How does a binder grip a surface where greasy side chains lie among charged ones, and where a helix ends with its backbone open to hydrogen bonding? That is the problem posed by this site on 3-hydroxyacyl-[acyl-carrier-protein] dehydratase from Bacteroidota.

Here is the target: MELLNNFYKIINLYETESDKLLALVKIDKFHPIFKGHFPNHPVTPGVCTMQIIKELSEKWAGESLILKTARNVKFMAIINPELNEDVEFELQLEPVNDNEFSVKSTVSIENNPALKFSGIFQKV

And here is our starting nanobody: QVQLVESGGGVVQPGRSLRLSCAASGFKVRIFRVGWYRQAPGKQRELVAYIRSSGGETRYADSVKGRFTISRDNSKNTMYLQMNSLKPEDTAVYYCARVGLGIEFLGYWGQGTQVTVSS

Co-folded model of the target and the binder:
Amino acid sequence: MELLNNFYKIINLYETESDKLLALVKIDKFHPIFKGHFPNHPVTPGVCTMQIIKELSEKWAGESLILKTARNVKFMAIINPELNEDVEFELQLEPVNDNEFSVKSTVSIENNPALKFSGIFQKV
Amino acid sequence: QVQLVESGGGVVQPGRSLRLSCAASGFKVRIFRVGWYRQAPGKQRELVAYIRSSGGETRYADSVKGRFTISRDNSKNTMYLQMNSLKPEDTAVYYCARVGLGIEFLGYWGQGTQVTVSS
């Protein structure tokens, strides 16, 4: 099974009038990954958060994607699902050519940024 | 701002053909998955056909396969649905869409065009 199987659930997903994709995501605090990362101190791994960004981008694009370039990843706060089960994803997605999409994303807890990401996804 | 505008609906006799058009603005039809959905009275909206951006793969609902053809003209930023051998059960409002994955993602839909197939 994939590491992220049943890791999260999308509660809401929509695009705003300003062409941003917004998602409310619930992370499963009981997911086995948190037993190892870290015992009694659950921390959502940054790679899992980036995988969610990719999967939301795929839903927006209607195509399978792979991360081509990670330009900037800024960790600003820990995402502990026992403290904050609801995580807000904001994505600004745009085509850069026929096969590639630019993404800028802010991942937030209670309106406070926890991670900022920018990069390029490529169609598979 | 993404907009999709359908045209070409109407009332036709069984066995006839119609061609629906969808003019898109605010995005390029060659870049995104685009398709046609329909909704008959009292029924849920269902997929009719889509065309993928990568490779141009097309998919059709079983009920229209062999009778309907989806296509696009990237230079006009327009997609089409050629509907041949129309049947009364094809009666519905037809919507063109830029289609994400999953029905829960309510991206970009046109206002719809009515197709009525009756004697």

All the structures and outcomes we discuss are computed, and none is measured. Numbering runs sequentially along each chain, without an antibody scheme. Each variant makes swaps in the best binder so far, which we call the reference.

## Gly100→Arg + Phe105→Leu

We begin in CDR3, where Gly100 grazes the target's Lys59 and Gly62, and Phe105 rests on its Leu13. With these swaps, the target is predicted to find the binder a tighter partner.

Arg100 forms a salt bridge with target Glu15, which loses its hydrogen bond to binder Tyr108. Leu105 has no lasting contact, but binder Ile103 now covers target Leu13, and binder Arg98 hydrogen-bonds to the backbone of target Trp60. The new charge pair plausibly helps, though the swaps cannot be separated. We keep both.

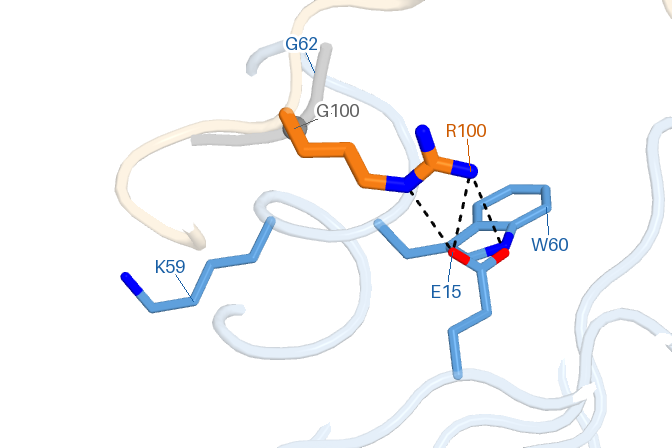
Gly100→Arg beside target Glu15, Lys59 and Gly62, with the old side chain gray, the new one orange and target residues blue. Only one of the repeated predictions is pictured each time, with dashes for its possible hydrogen bonds; the text follows the consensus of the predictions, so the two can differ.

## Ser54→Pro + Ile103→Phe

Ser54, in CDR2, skims target Glu63, Lys123 and Val124, while Ile103, in CDR3, lies against target Leu13 and Lys59. In modelled binding, these swaps leave us about on par with the reference.

The binder shifts, bringing Pro54 to target Tyr14 and Phe103 to target Glu94 and Pro95. Hydrogen bonds to target Glu63 and Lys59 are lost, perhaps cancelling the new packing. The reference stands.

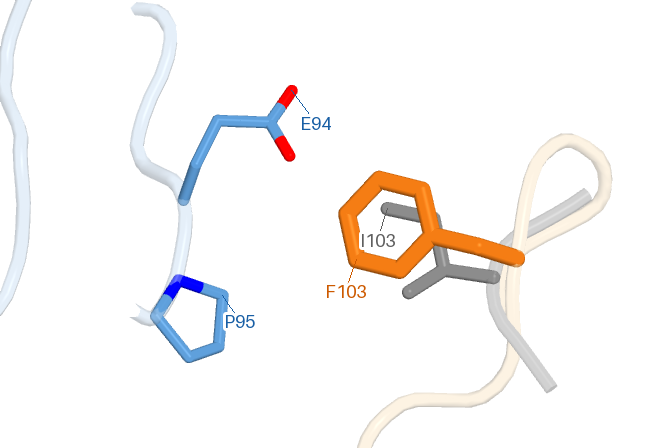
Ile103→Phe near target Glu94 and Pro95, with the old binder overlaid on the new pose.

## Ser53→Gly + Arg100→Gly

Ser53, in CDR2, hydrogen-bonds to target Glu63 and Lys123, and Arg100 pairs with target Glu15. Against the reference, this variant loses on predicted binding.

Gly53 keeps only the backbone bond to Glu63. The salt bridge goes too, although binder Tyr108 regains Glu15. Either missing side chain could explain the decline.

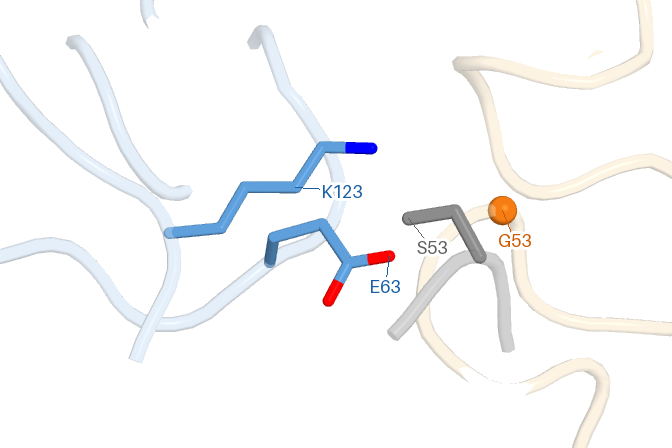
Ser53→Gly beside target Glu63 and Lys123.

## Arg33→Ser + Leu106→Gly

Arg33, in CDR1, lies against target Gly62 and bonds to its backbone, while Leu106, in CDR3, leans on target Tyr14. According to the prediction, this variant is hardly better or worse at holding the target.

Ser33 preserves the Gly62 contacts and adds a hydrogen bond to target Glu63. Gly106 leaves Tyr14, but binder Ile103 moves in, which may compensate. Neither swap is kept.

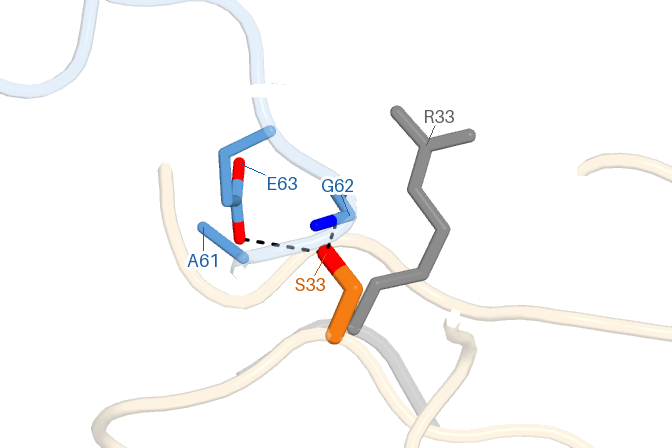
Arg33→Ser beside target Ala61, Gly62 and Glu63.

## Ser53→Trp + Arg98→Val

Ser53 links target Glu63 and Lys123, and Arg98, in CDR3, bonds to the backbone of target Trp60. With these swaps, the binder is expected to hold the target far less firmly.

No reliable pose emerges, so we can only reason from chemistry: tryptophan may crowd a small polar niche, and valine's side chain cannot donate a hydrogen bond.

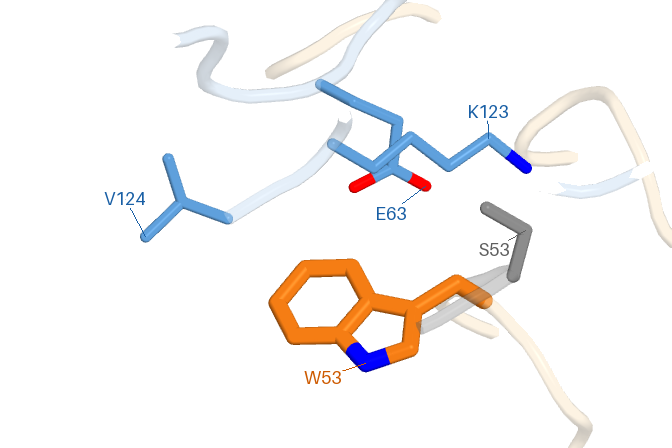
Ser53→Trp overlaid on the earlier pose, near target Glu63, Lys123 and Val124.

## Ser53→Gly + Glu104→Pro

Ser53 offers its hydroxyl to target Glu63 and Lys123, whereas Glu104, in CDR3, has no regular partner. This variant's computed binding falls short of the reference.

Gly53 again retains just the backbone bond, and Pro104 only brushes target Leu13. Two setbacks sharing this glycine suggest that the hydroxyl matters.

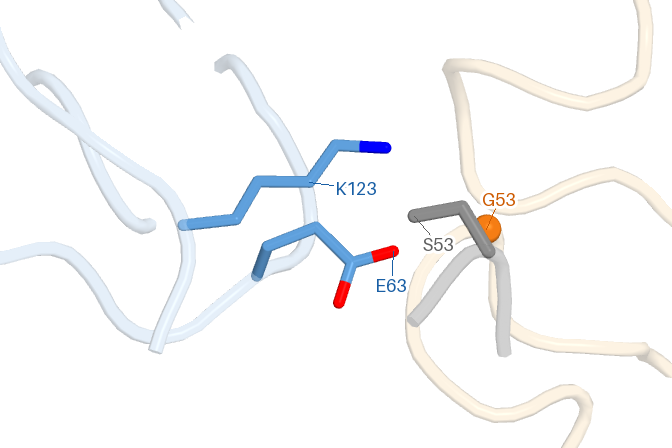
Ser53→Gly with target Glu63 and Lys123.

## Arg33→Pro + Leu101→Trp

Both old residues touch target Gly62, just past the helix. Arg33 bonds to its backbone, and Leu101, in CDR3, bonds backbone to backbone with target Lys59. Build in these swaps, and the target is predicted to gain a tighter partner.

Pro33 gives up the hydrogen bond and nestles against target Gly62 and Glu63. Trp101 keeps its backbone bond and spreads over Lys59 and Gly62, while binder Ile103 gains target Tyr14 and Trp60. Broader packing around the helix end probably helps. Both swaps carry forward.

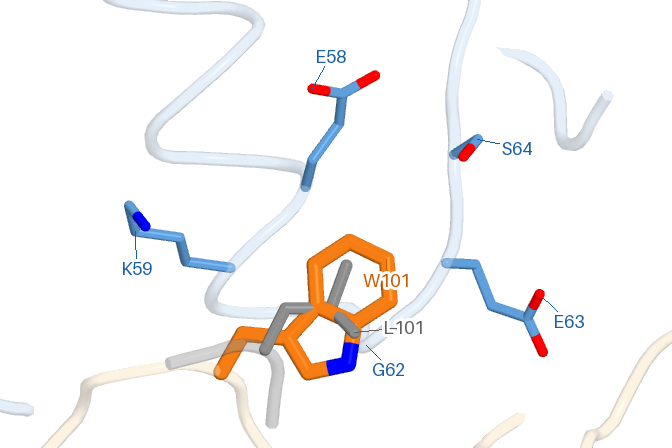
Leu101→Trp beside target Glu58, Lys59, Gly62, Glu63 and Ser64.

## Ser53→Asp + Ile103→Arg

Ser53 bonds to target Glu63 and Lys123, and Ile103 now sits among target Leu13, Tyr14, Leu21, Lys59 and Trp60. For predicted binding, this variant is far inferior to the reference.

It cannot be placed with confidence. Aspartate may repel Glu63, and arginine would bring charge into a largely greasy patch.

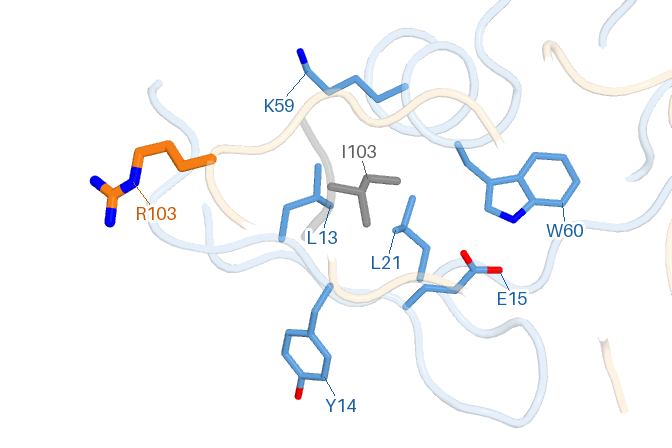
Ile103→Arg overlaid on the earlier pose, among target Leu13, Tyr14, Leu21, Lys59 and Trp60.

## Gly102→Ala + Glu104→Asp

Both CDR3 residues make only glancing contact with target Leu13. Against the reference, this variant wins on modelled binding.

Ala102 rests on target Lys59, while Asp104 stays peripheral. Binder Trp101 adds contact with target Ser64 and a hydrogen bond to the Gly62 backbone, and binder Arg52 bonds to the backbone of target Val124. Binder Ile103 leaves target Leu13, Tyr14 and Leu21, which binder Leu105 covers in this design. Alanine, less flexible than glycine, may settle the loop, but its share is uncertain. We keep both.

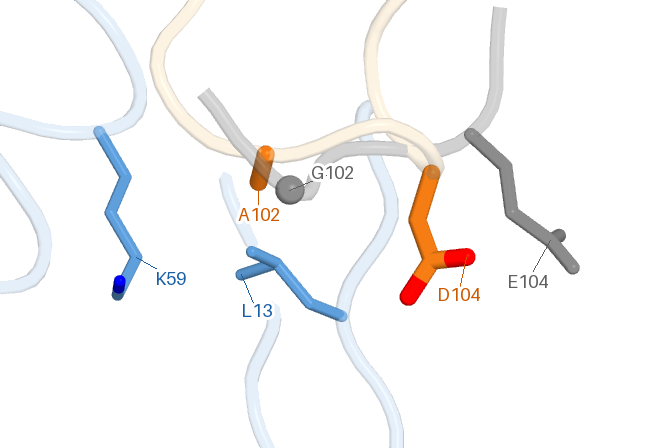
Gly102→Ala + Glu104→Asp near target Leu13 and Lys59.

## Pro33→Thr + Trp101→Ile

Pro33 sits on target Gly62 and Glu63, and Trp101 spans those two plus Glu58, Lys59 and Ser64. The prediction makes this binder far worse at holding the target.

Thr33 hydrogen-bonds to Gly62 and Glu63, but Ile101 reaches only Lys59, and binder Ala102 loses its packing. The new bonds apparently cannot replace the lost coverage.

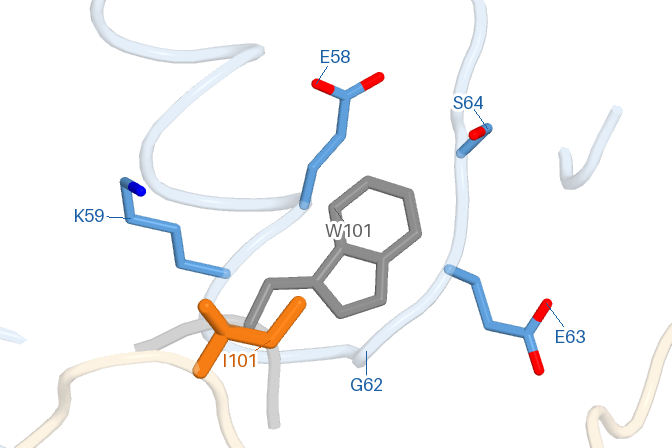
Trp101→Ile beside target Glu58, Lys59, Gly62, Glu63 and Ser64.

## Pro33→Thr + Trp101→Pro

Pro33 touches target Gly62 and Glu63, and Trp101 bonds to the target backbone at Lys59 and Gly62. With these swaps, the modelled grip is far less firm.

Thr33 makes the same bonds as before. Pro101 still touches Lys59 but makes neither backbone bond, as we might expect of a residue with no NH to donate. Binder Leu105 also leaves target Leu13, Tyr14 and Leu21.

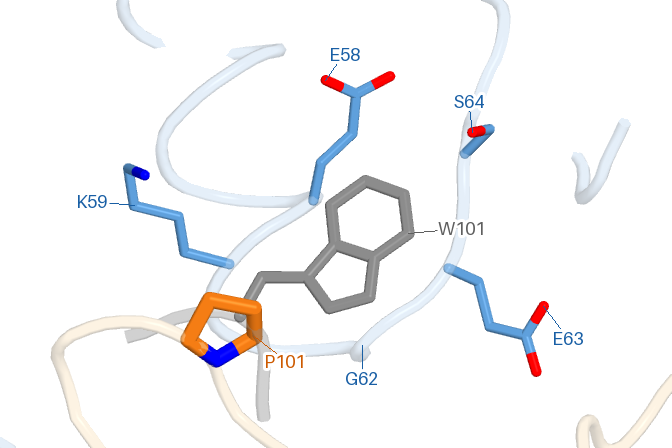
Trp101→Pro near target Lys59, Gly62 and Ser64.

## Ser53→Tyr + Ser54→Asp

Ser53 bonds to target Glu63 and Lys123, while Ser54 grazes these and target Asn99. This variant's predicted binding trails the reference by a wide margin.

Tyr53 presses against both partners without hydrogen bonding, and Asp54 finds no stable contact. Bulk seems a poor substitute for a well-placed hydroxyl, though the added charge may also hurt.

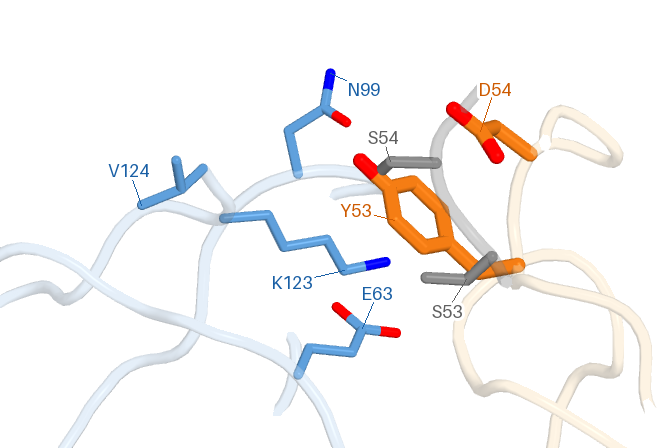
Ser53→Tyr + Ser54→Asp near target Glu63, Asn99, Lys123 and Val124.

## Phe32→Ile + Ser54→Asp

Phe32, in CDR1, fits against target Trp60, Pro95 and Phe101, while Ser54 skims target Glu63, Asn99 and Lys123. Given these swaps, the target is expected to find a far looser partner.

There is no trustworthy pose to inspect. Isoleucine may fill the aromatic cluster poorly, but Asp54 is also a suspect.

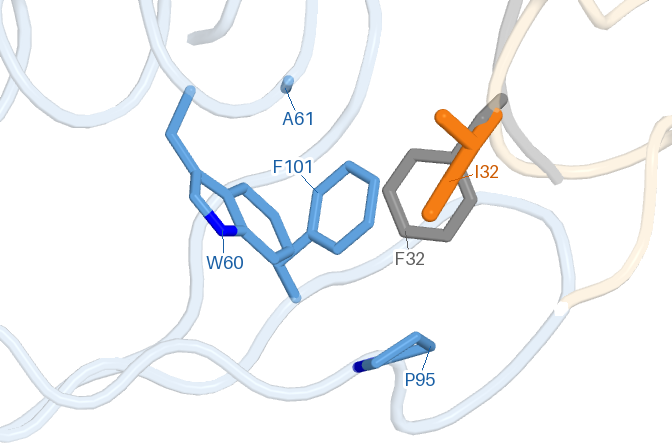
Phe32→Ile overlaid on the earlier pose, near target Trp60, Pro95 and Phe101.

## Phe32→Asp + Pro33→Ala

Phe32 meets target Trp60, Pro95 and Phe101, and Pro33 meets target Gly62 and Glu63. In computed binding, these swaps put the binder far below the reference.

Its placement is again uncertain. Burying a carboxylate among nonpolar rings would probably be costly, and alanine may loosen the loop.

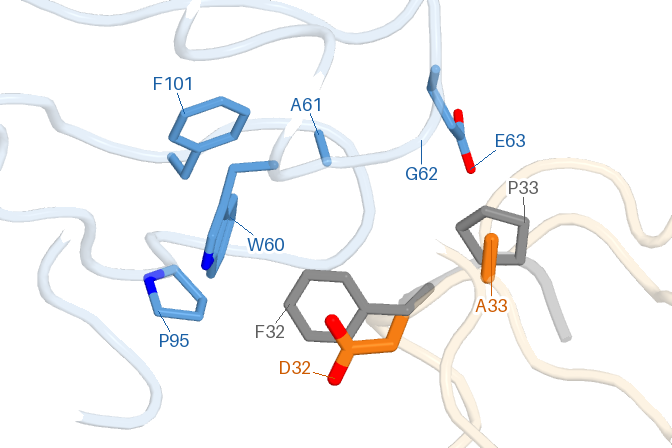
Phe32→Asp + Pro33→Ala near target Trp60, Gly62, Glu63, Pro95 and Phe101.

## Pro33→Thr + Trp101→Glu

Pro33 and Trp101 share target Gly62 and Glu63, with Trp101 extending over Glu58, Lys59 and Ser64. Against the reference, this variant loses heavily on predicted binding.

Thr33 bonds to Glu63. Glu101 keeps the backbone bond to Lys59 and even adds a salt bridge there, yet loses tryptophan's other contacts. A charge pair seemingly cannot make up for that surface.

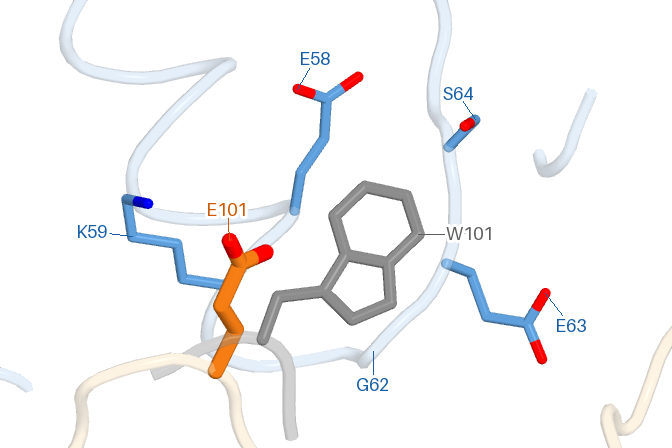
Trp101→Glu beside target Glu58, Lys59 and Glu63.

## Ser54→Trp + Trp101→Lys

Ser54 lightly touches target Glu63, Asn99 and Lys123, and Trp101 covers the end of the target's helix. According to the prediction, this binder is much worse at holding on.

No dependable pose is available to explain it. Flexible lysine may be unable to replace a flat ring, or Trp54 may crowd the edge.

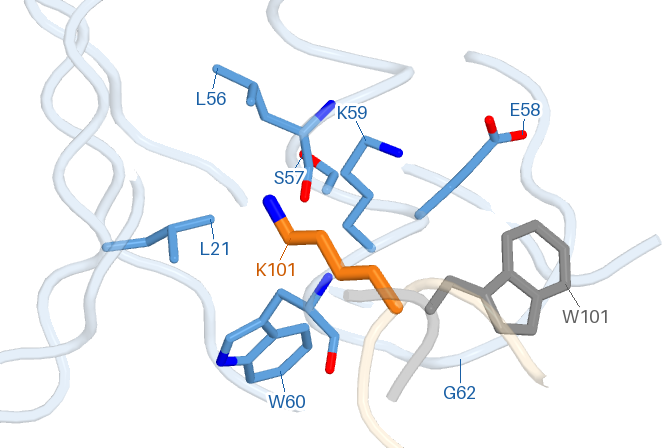
Trp101→Lys overlaid on the earlier pose, near target Glu58, Lys59, Trp60 and Gly62.

## What this target wants

The best design carries Arg33→Pro + Gly100→Arg + Leu101→Trp + Gly102→Ala + Glu104→Asp + Phe105→Leu. It is predicted to bind far better than the start, with moderate confidence in the modelled interface.

Here is its sequence: QVQLVESGGGVVQPGRSLRLSCAASGFKVRIFPVGWYRQAPGKQRELVAYIRSSGGETRYADSVKGRFTISRDNSKNTMYLQMNSLKPEDTAVYYCARVRWAIDLLGYWGQGTQVTVSS

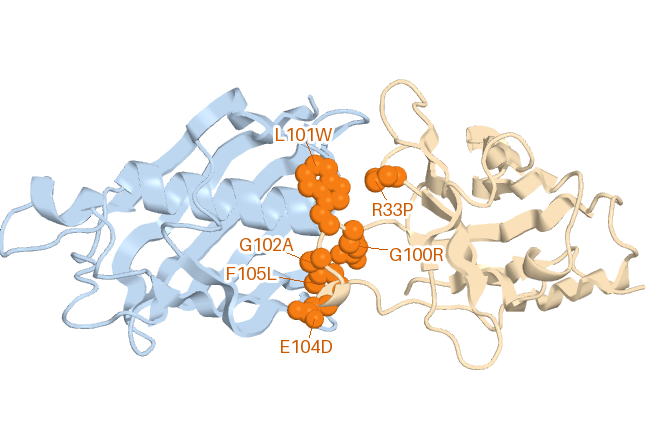
The whole complex, with the target pale blue, the binder pale orange and side chains changed from the start as orange spheres.

Because the swaps come in pairs, lessons about single positions remain inferences. The predictions favor nonpolar binder residues on two target patches: Ile31 and aromatic Phe32 against Pro95 and Phe101, and an aliphatic residue at 103 or 105 against Leu13, Tyr14 and Leu21. At the helix end they favor broad Trp101, accompanied by compact Pro33 and Ala102.

Around that packing, they favor small, polar Ser53 between target Glu63 and Lys123, with binder Arg30, Arg52 and Arg100 meeting target Asp98, Glu63 and Glu15, respectively, and binder Arg98 bonding to the target backbone. They disfavor designs that put charge on the greasy patches, replace Ser53, or give up Trp101's coverage, even when new hydrogen bonds or a salt bridge come in exchange.